The target is a trigger factor C-terminal domain-containing protein from Eubacteriales, and the sequence used here may represent only one domain of it. The site is mostly helical, with aromatic and methionine side chains interspersed among polar and charged ones. The binder was a 65-residue miniprotein with four helices.

Target sequence: MIDREDALRKFVEEYEIEVPASLVENEYDFIVLNTRHMMHYDSLSGGGHHPNLEAELSEQEEDMRVAAHYELKSELVLKAVIKEQEISVSRDELEQEALAMARRQNVTMEQIIMFFGEDLAMLERDIKQQKAINWICEQIDSA

Starting binder: MSDREELKELFLKFPGYSSEPEFRMKILLIKIIKEELGISDEEALEIIDESGESLFEVVYKILFQ

Modelled complex:
Amino acid sequence: MIDREDALRKFVEEYEIEVPASLVENEYDFIVLNTRHMMHYDSLSGGGHHPNLEAELSEQEEDMRVAAHYELKSELVLKAVIKEQEISVSRDELEQEALAMARRQNVTMEQIIMFFGEDLAMLERDIKQQKAINWICEQIDSA
Amino acid sequence: MSDREELKELFLKFPGYSSEPEFRMKILLIKIIKEELGISDEEALEIIDESGESLFEVVYKILFQ
């Protein structure tokens, strides 16, 4: 049995979908920015030494470009699976997960609704993505 | 661990796209903003949502500026 991350990666890599080059560049720019910020803040926090930050970024360029492409493609593939498999979340499921999250985060249900909206759209997207990943893992295991 | 220390750890280790750590970051950010400015949850949320900045950008400013 292949683990969840490997199953997802295999399915995404084999999925035939157009991945717009301009969106990949935007994702790459975001990854570079985050990496530069993390290295900088590690230096300020005393956690790591990055005396030649730009050389370190240059050494990672190919890996970051591969990661950017995969991250964007995985997002597109998950959207496609959600649409094609008609994956949905009932209001009861959504509220149960919101309540569980409220307990884990030590906040009230009212705060969850205020911070994330009455429709809980961000959480709903999250649950749909988990269901899509579950479906993908089932396809890989049954093959 | 204080709220600011926890937020800093989440931010430094956050690769960008995990759901529950992102939720926790927003919850902590709101808590920090409301305590530091003496405002309500709603007012703190308004500052975050109406800034036009990503959650990551707002967290960066709070922690390091």

Every structure was predicted, and every outcome was computed from those models rather than measured.

At the start, the binder's second helix made most of the contacts. Its F23 lay against target M101, F116, M122 and L123, while its E20 and R24 bonded to target Q105. Elsewhere, binder L12 and F64 touched target Y41. Each candidate was built from the best design so far, the incumbent, and compared with it.

## Candidate 1: positions 8 and 60

The binder was changed from K to E at position 8, in the first helix, and from Y to I at position 60, in the fourth. Neither original residue had a steady contact with the target. The candidate ranked worse, and the starting design stayed. No reliable binding pose emerged, so contacts could not explain the loss.

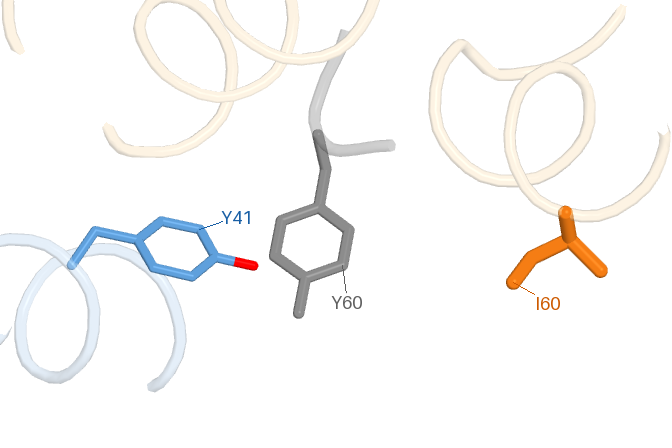
Y to I at position 60 is shown near target Y41, with the variant laid onto the earlier pose, the old side chain gray, the new one orange and target residues blue. Each close-up shows one of several predicted models, with close polar atoms joined by dashes; a bond that most other predictions lack is treated as absent in the text.

## Candidate 2: positions 11 and 19

The mutations were F to V at position 11 and S to Y at position 19. Binder F11 had no consistent partner, while S19, in the second helix, touched and hydrogen-bonded to target D126. Computed binding was about level, and neither mutation was kept.

Y19 hydrogen-bonded to target E97 and reached M101, L123, D126 and Q130, while V11 made no steady contact. The pose shifted, and binder R24 lost its bond to the target Q105 backbone, so gains and losses may have cancelled.

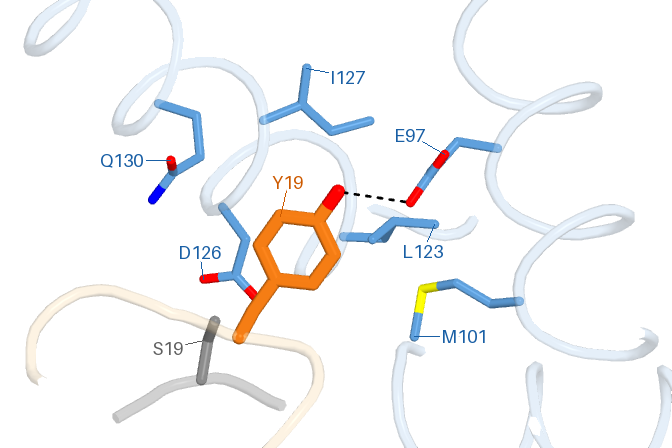
S to Y at position 19 is shown with target E97, M101, L123, D126 and Q130.

## Candidate 3: position 12

The only mutation was L to K at position 12, where the first helix rested on target Y41. It was predicted to strengthen binding and was carried forward.

K12 touched both Y41 and M38 of the target. Lysine has a long hydrocarbon stem, which probably supplied the extra reach while leaving its charged tip in water.

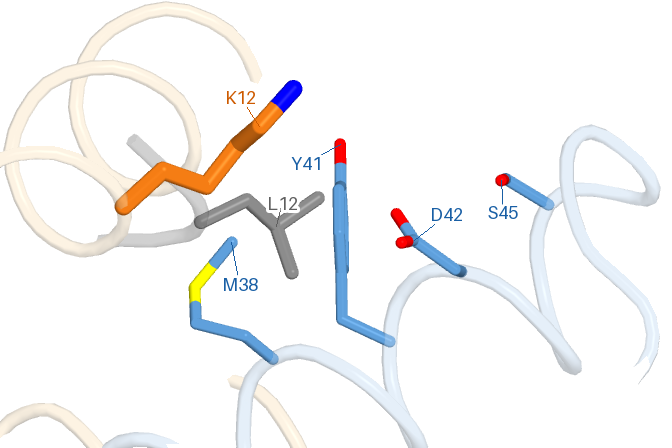
L to K at position 12 is shown with target M38, Y41, D42 and S45.

## Candidate 4: positions 26, 30, 45 and 56

This candidate combined K to Y at position 26, I to V at position 30, L to R at position 45 and F to R at position 56. Binder K26 had touched target F116 and hydrogen-bonded to the F115 backbone. Binder I30 had contacted target F115, L45 had met M114, and F56 had lain on F30 and N34. The modelled interface improved, and all four mutations entered the incumbent.

In a shifted pose, Y26 leaned on target F115 and R45 kept the M114 contact, but V30 had no steady partner and R56 only grazed N34. Binder F11 moved from target H37 to M38, and S19 gained contact with F116. Aromatic packing by Y26 or the new seating may have helped, but no mutation could be credited alone.

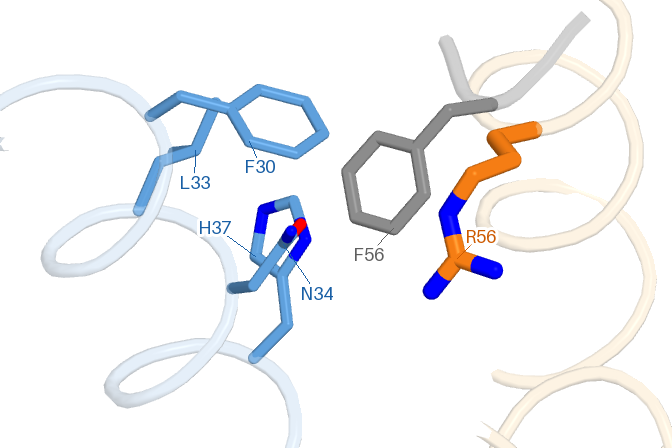
F to R at position 56 is shown with target F30, L33, N34 and H37.

## Candidate 5: positions 18, 22, 24 and 64

Here the mutations were S to K at position 18, E to V at position 22, R to L at position 24 and F to V at position 64. Binder S18, in a loop, had brushed target D126, while E22, R24 and F64 had rested on target F115, Q105 and Y41, respectively. Computed binding fell sharply, and the set was discarded.

The model could not place this binder with confidence. Disturbing several parts of the interface together may have been too much, and the cause remained unresolved.

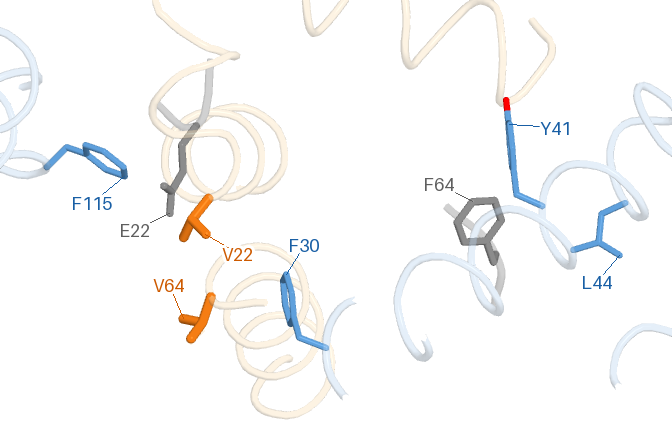
F to V at position 64 and E to V at position 22 are laid onto the earlier pose, with target F30, Y41, L44 and F115.

## Candidate 6: position 22

A single mutation, E to K at position 22, reversed the charge of a residue lying against target F115. The ranking hardly moved, so E22 stayed.

K22 touched target F115 and M122. Binder R56 gained a hydrogen bond to target N34, among other additions, while binder Y17 lost contacts. The result suggested that the sign of the charge at position 22 mattered little.

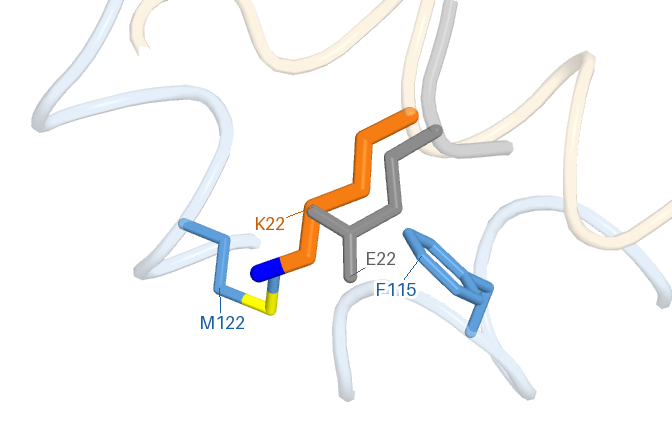
E to K at position 22 is shown with target F115 and M122.

## Candidate 7: positions 24 and 60

The binder received R to Q at position 24 and Y to N at position 60. The old residues had contacted target Q105 and H37, respectively. The pair was predicted to weaken binding and was dropped.

Q24 still touched target Q105, and N60 even added a hydrogen bond to H37. The contacts therefore did not explain the decline, although both shorter side chains may have covered less surface.

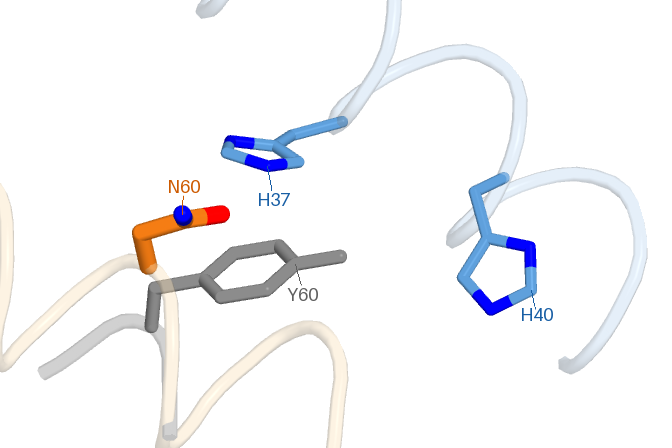
Y to N at position 60 is shown with target H37 and H40.

## Candidate 8: positions 20 and 60

Next came E to R at position 20 and Y to M at position 60. Binder E20 had formed a salt bridge with target R104, hydrogen-bonded to Q105 and touched M101, though it also sat near the like-charged E97. Binder Y60 had rested on target H37. This candidate ranked far worse, leaving the incumbent in place.

There was no trustworthy pose. Arginine would replace attraction to target R104 with repulsion, a plausible cause, but the loss of the ring at position 60 could also have contributed.

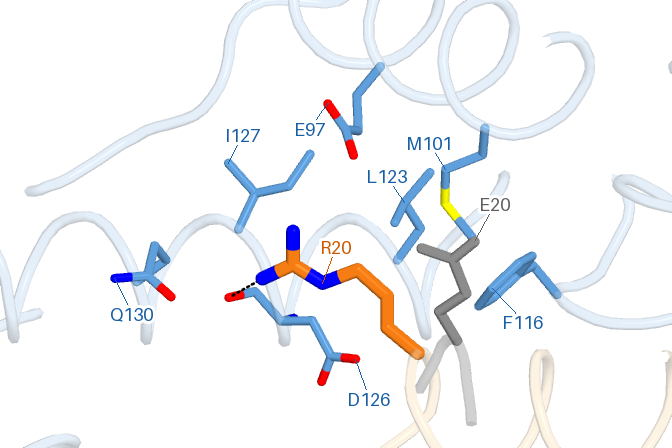
E to R at position 20 is shown with target E97, M101, L123 and D126.

## Candidate 9: positions 20 and 24

The mutations E to D at position 20 and R to A at position 24 altered two neighbours on the second helix. Both had touched target Q105, and E20 had also paired with R104. The modelled interface deteriorated severely, and neither was retained.

Again the pose was uncertain. Aspartate keeps the negative charge but is one carbon shorter, so reach may have mattered. Alanine also removed most of the side chain at position 24, and the effects could not be separated.

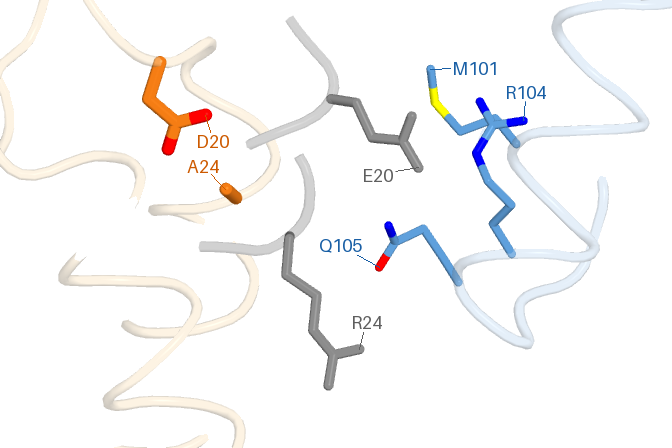
E to D at position 20 and R to A at position 24 are laid onto the earlier pose, with target M101, R104 and Q105.

## Candidate 10: positions 8 and 64

This candidate carried K to M at position 8 and F to L at position 64. By now both old residues lay against target Y41. Computed binding went up, and the pair joined the incumbent.

M8 stayed on target Y41, and L64 touched both H40 and Y41. Binder F11 regained target H37, while binder R56 and Y60 hydrogen-bonded to target N34 and H40, respectively. These flexible, nonpolar replacements may have let the first and fourth helices settle more closely.

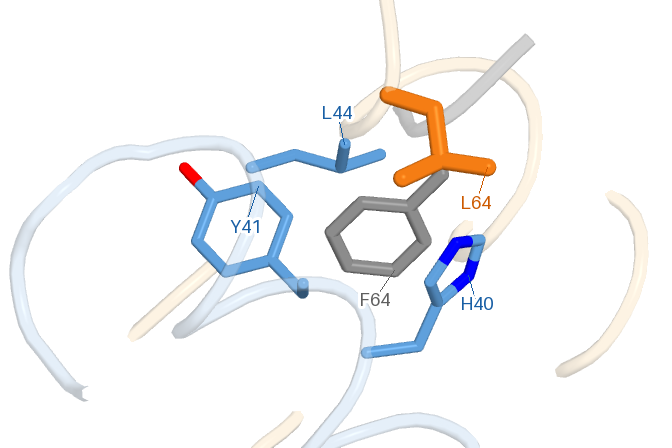
F to L at position 64 is shown with target H40, Y41 and L44.

## Candidate 11: positions 23 and 45

The changes were F to L at position 23 and R to V at position 45. Binder F23 had nestled among target Q105, V107, Q111, I112, F115 and F116, and R45, in the third helix, had touched M114. The candidate ranked worse and was set aside.

L23 contacted target M101, Q105, F115 and F116 but no longer reached V107, Q111 or I112. V45 lost M114. Leucine probably filled the hydrophobic pocket less fully, though either shortening could have been costly.

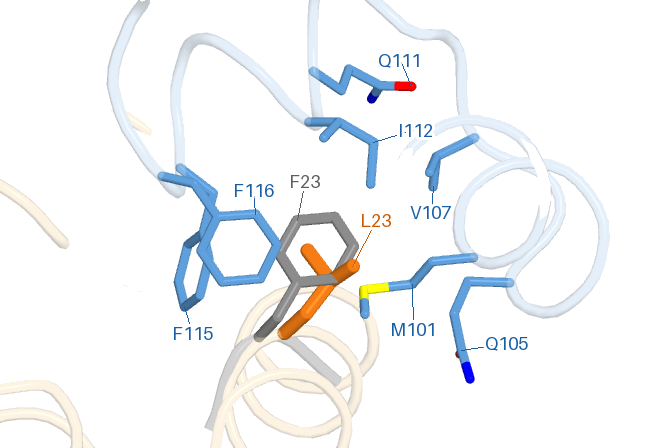
F to L at position 23 is shown with target M101, Q105, V107, I112, F115 and F116.

## Candidate 12: positions 17 and 24

The binder was mutated from Y to A at position 17 and from R to N at position 24. Its loop residue Y17 had touched target L8, L78 and I133 and hydrogen-bonded to S74, while R24 had lain on target Q105. Predicted binding weakened greatly, so both original residues stayed.

A17 had no lasting contact, whereas N24 touched and hydrogen-bonded to target Q105. Losing the tyrosine's broad surface was a likely contributor, but position 24 could not be ruled out.

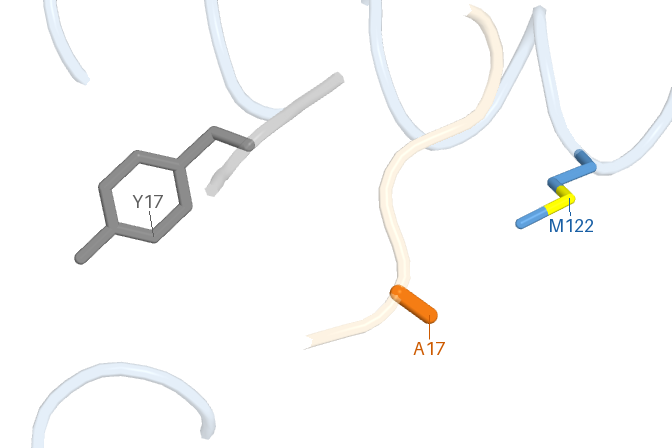
Y to A at position 17 is shown near target M122, with the old binder laid onto the new pose.

## Candidate 13: position 27

The lone mutation was I to L at position 27, where the second helix met target V107. The modelled interface was essentially unchanged in rank, and I27 was retained.

L27 touched target Q105 and V107. Binder R24 gained a hydrogen bond to Q105, while F23 lost target Q111. The two side chains have the same size and similar hydrophobicity, and this spot apparently accepted either shape.

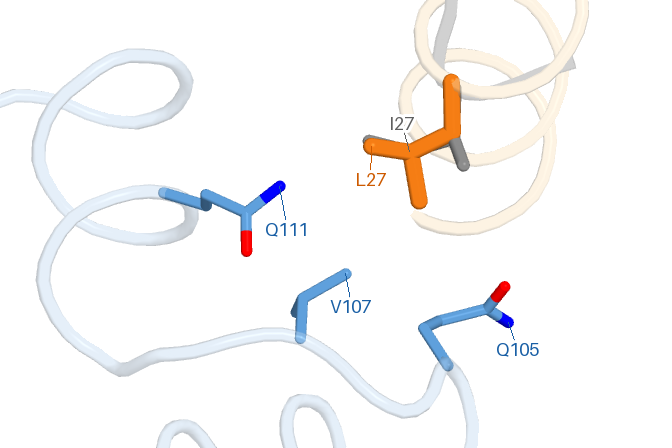
I to L at position 27 is shown with target Q105, V107 and Q111.

## Candidate 14: positions 11 and 20

This pair was F to W at position 11 and E to M at position 20. Binder F11 had contacted target H37 and M38, and E20 had held its polar links to R104 and Q105. The ranking dropped steeply, and the incumbent stood.

No dependable pose was found. Methionine cannot form a salt bridge with target R104, and the bulkier tryptophan may have crowded its neighbours. Either could account for the result.

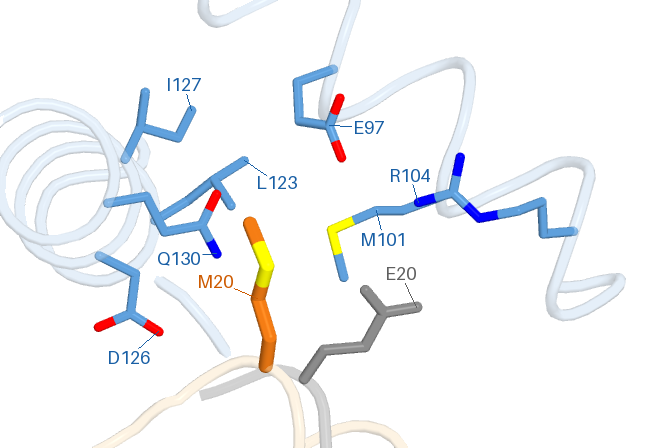
E to M at position 20 is shown with target E97, M101, R104 and D126.

## Candidate 15: positions 11, 17, 23 and 60

Four aromatic residues changed: F to Q at position 11, Y to M at position 17, F to Y at position 23 and Y to T at position 60. Binder F11 had touched target H37 and M38, Y17 had met L8, S74, L78 and I133, and F23 had occupied the pocket by F115 and F116. Binder Y60 had touched target H37 and bonded to H40. Computed binding went down by a wide margin, and none was kept.

The pose shifted. Q11 and T60 made only glancing contacts, and M17 made no steady ones. Y23 stayed in the pocket but lost target Q105 and Q111. Removing three rings probably thinned the interface, so the added hydroxyl at position 23 could not be judged separately.

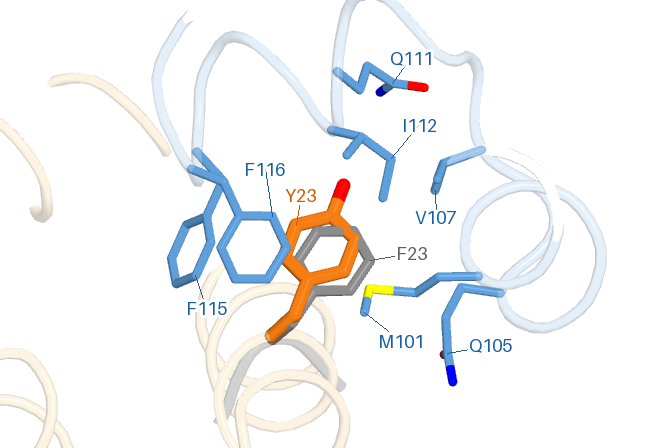
F to Y at position 23 is shown with target Q105, V107, Q111, I112, F115 and F116.

## Candidate 16: positions 16 and 19

The mutations were G to H at position 16 and S to A at position 19. Binder G16, in the loop, had no regular partner. S19 had touched target F116 and hydrogen-bonded to D126 through both its side chain and its backbone. This candidate ranked better and became the incumbent.

H16 hydrogen-bonded to target E27 and lay against F30 and E71. A19 kept the backbone bond to target D126 and touched F116, L123 and D126. Binder Y17 left target L8, S74 and L78 for M122, and R24 gained a hydrogen bond to Q105. Histidine plausibly engaged unused surface, while alanine suited its largely nonpolar surroundings, but neither was tested alone.

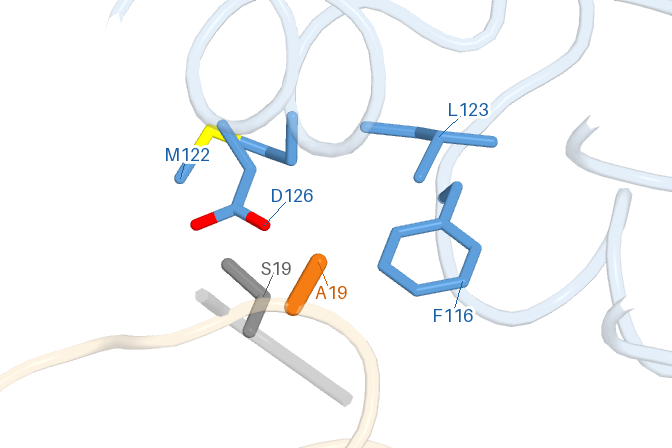
S to A at position 19 is shown with target F116, M122, L123 and D126.

## Candidate 17: positions 22 and 24

The binder took E to M at position 22 and R to Q at position 24. Its E22 had rested on target F115, and R24 had touched and hydrogen-bonded to Q105. These mutations were predicted to weaken binding substantially and were rejected.

M22 touched target F115 and M122. Q24 remained against Q105 without the hydrogen bond, and binder Y17 lost its hold on M122. Since position 22 had tolerated lysine, suspicion fell on the loss of R24, although M22 may also have displaced Y17.

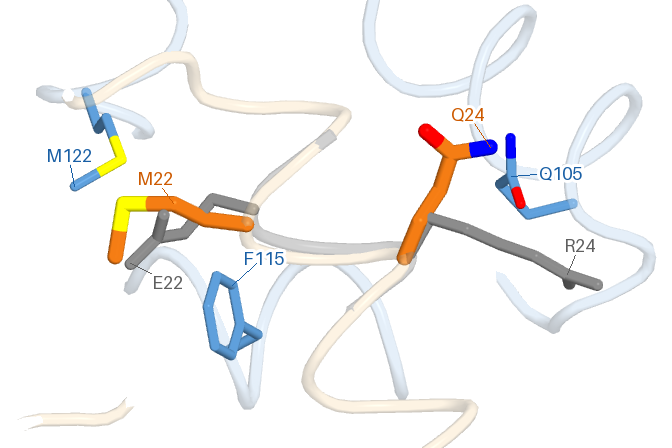
E to M at position 22 and R to Q at position 24 are shown with target Q105, F115 and M122.

## The resulting design

Candidate 16 was the best overall, carrying its own mutations and those of candidates 3, 4 and 10. It ranked far better than the start and had a confidently predicted interface.

Final binder: MSDREELMELFKKFPHYSAEPEFRMYILLVKIIKEELGISDEEAREIIDESGESLREVVYKILLQ

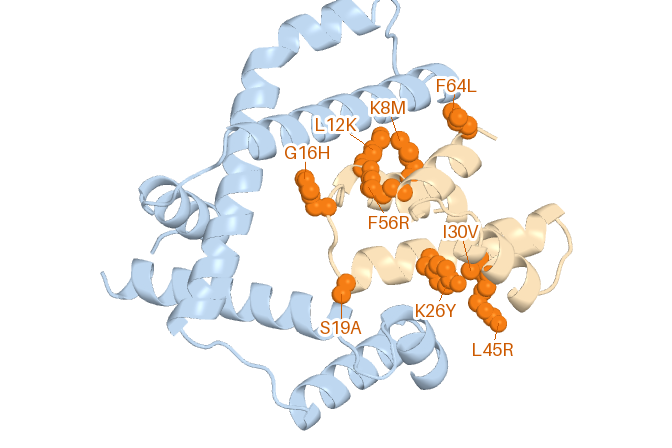
The final complex is shown with the target pale blue, the binder pale orange and the side chains that differ from the start as orange spheres.

## What this target wants from a binder

The predictions favored a second helix that placed F23 among target M101, V107, I112, F115 and F116, with Y26 against F115 and isoleucine or leucine at position 27 against V107. Beside this hydrophobic core, they favored E20 for target R104 and Q105, and R24 for Q105. Every candidate that replaced E20 or R24 ranked lower, though always with another mutation present. Position 22 accepted either charge.

Around target H37, M38, H40 and Y41, the models favored aromatic F11 and Y60, nonpolar M8 and L64, and the long side chain of K12, the only gain traced to a single mutation. In and beside the loop, they favored H16 toward target E27, an aromatic Y17, and a small A19 whose backbone bonded to D126.

The changes to avoid, on these predictions, were shortening or neutralizing the charged residues at positions 20 and 24, reversing the charge at 20, shrinking F23, and removing the rings at 11, 17 and 60. A new hydrogen bond was no guarantee of better computed binding, particularly when it came with a smaller side chain.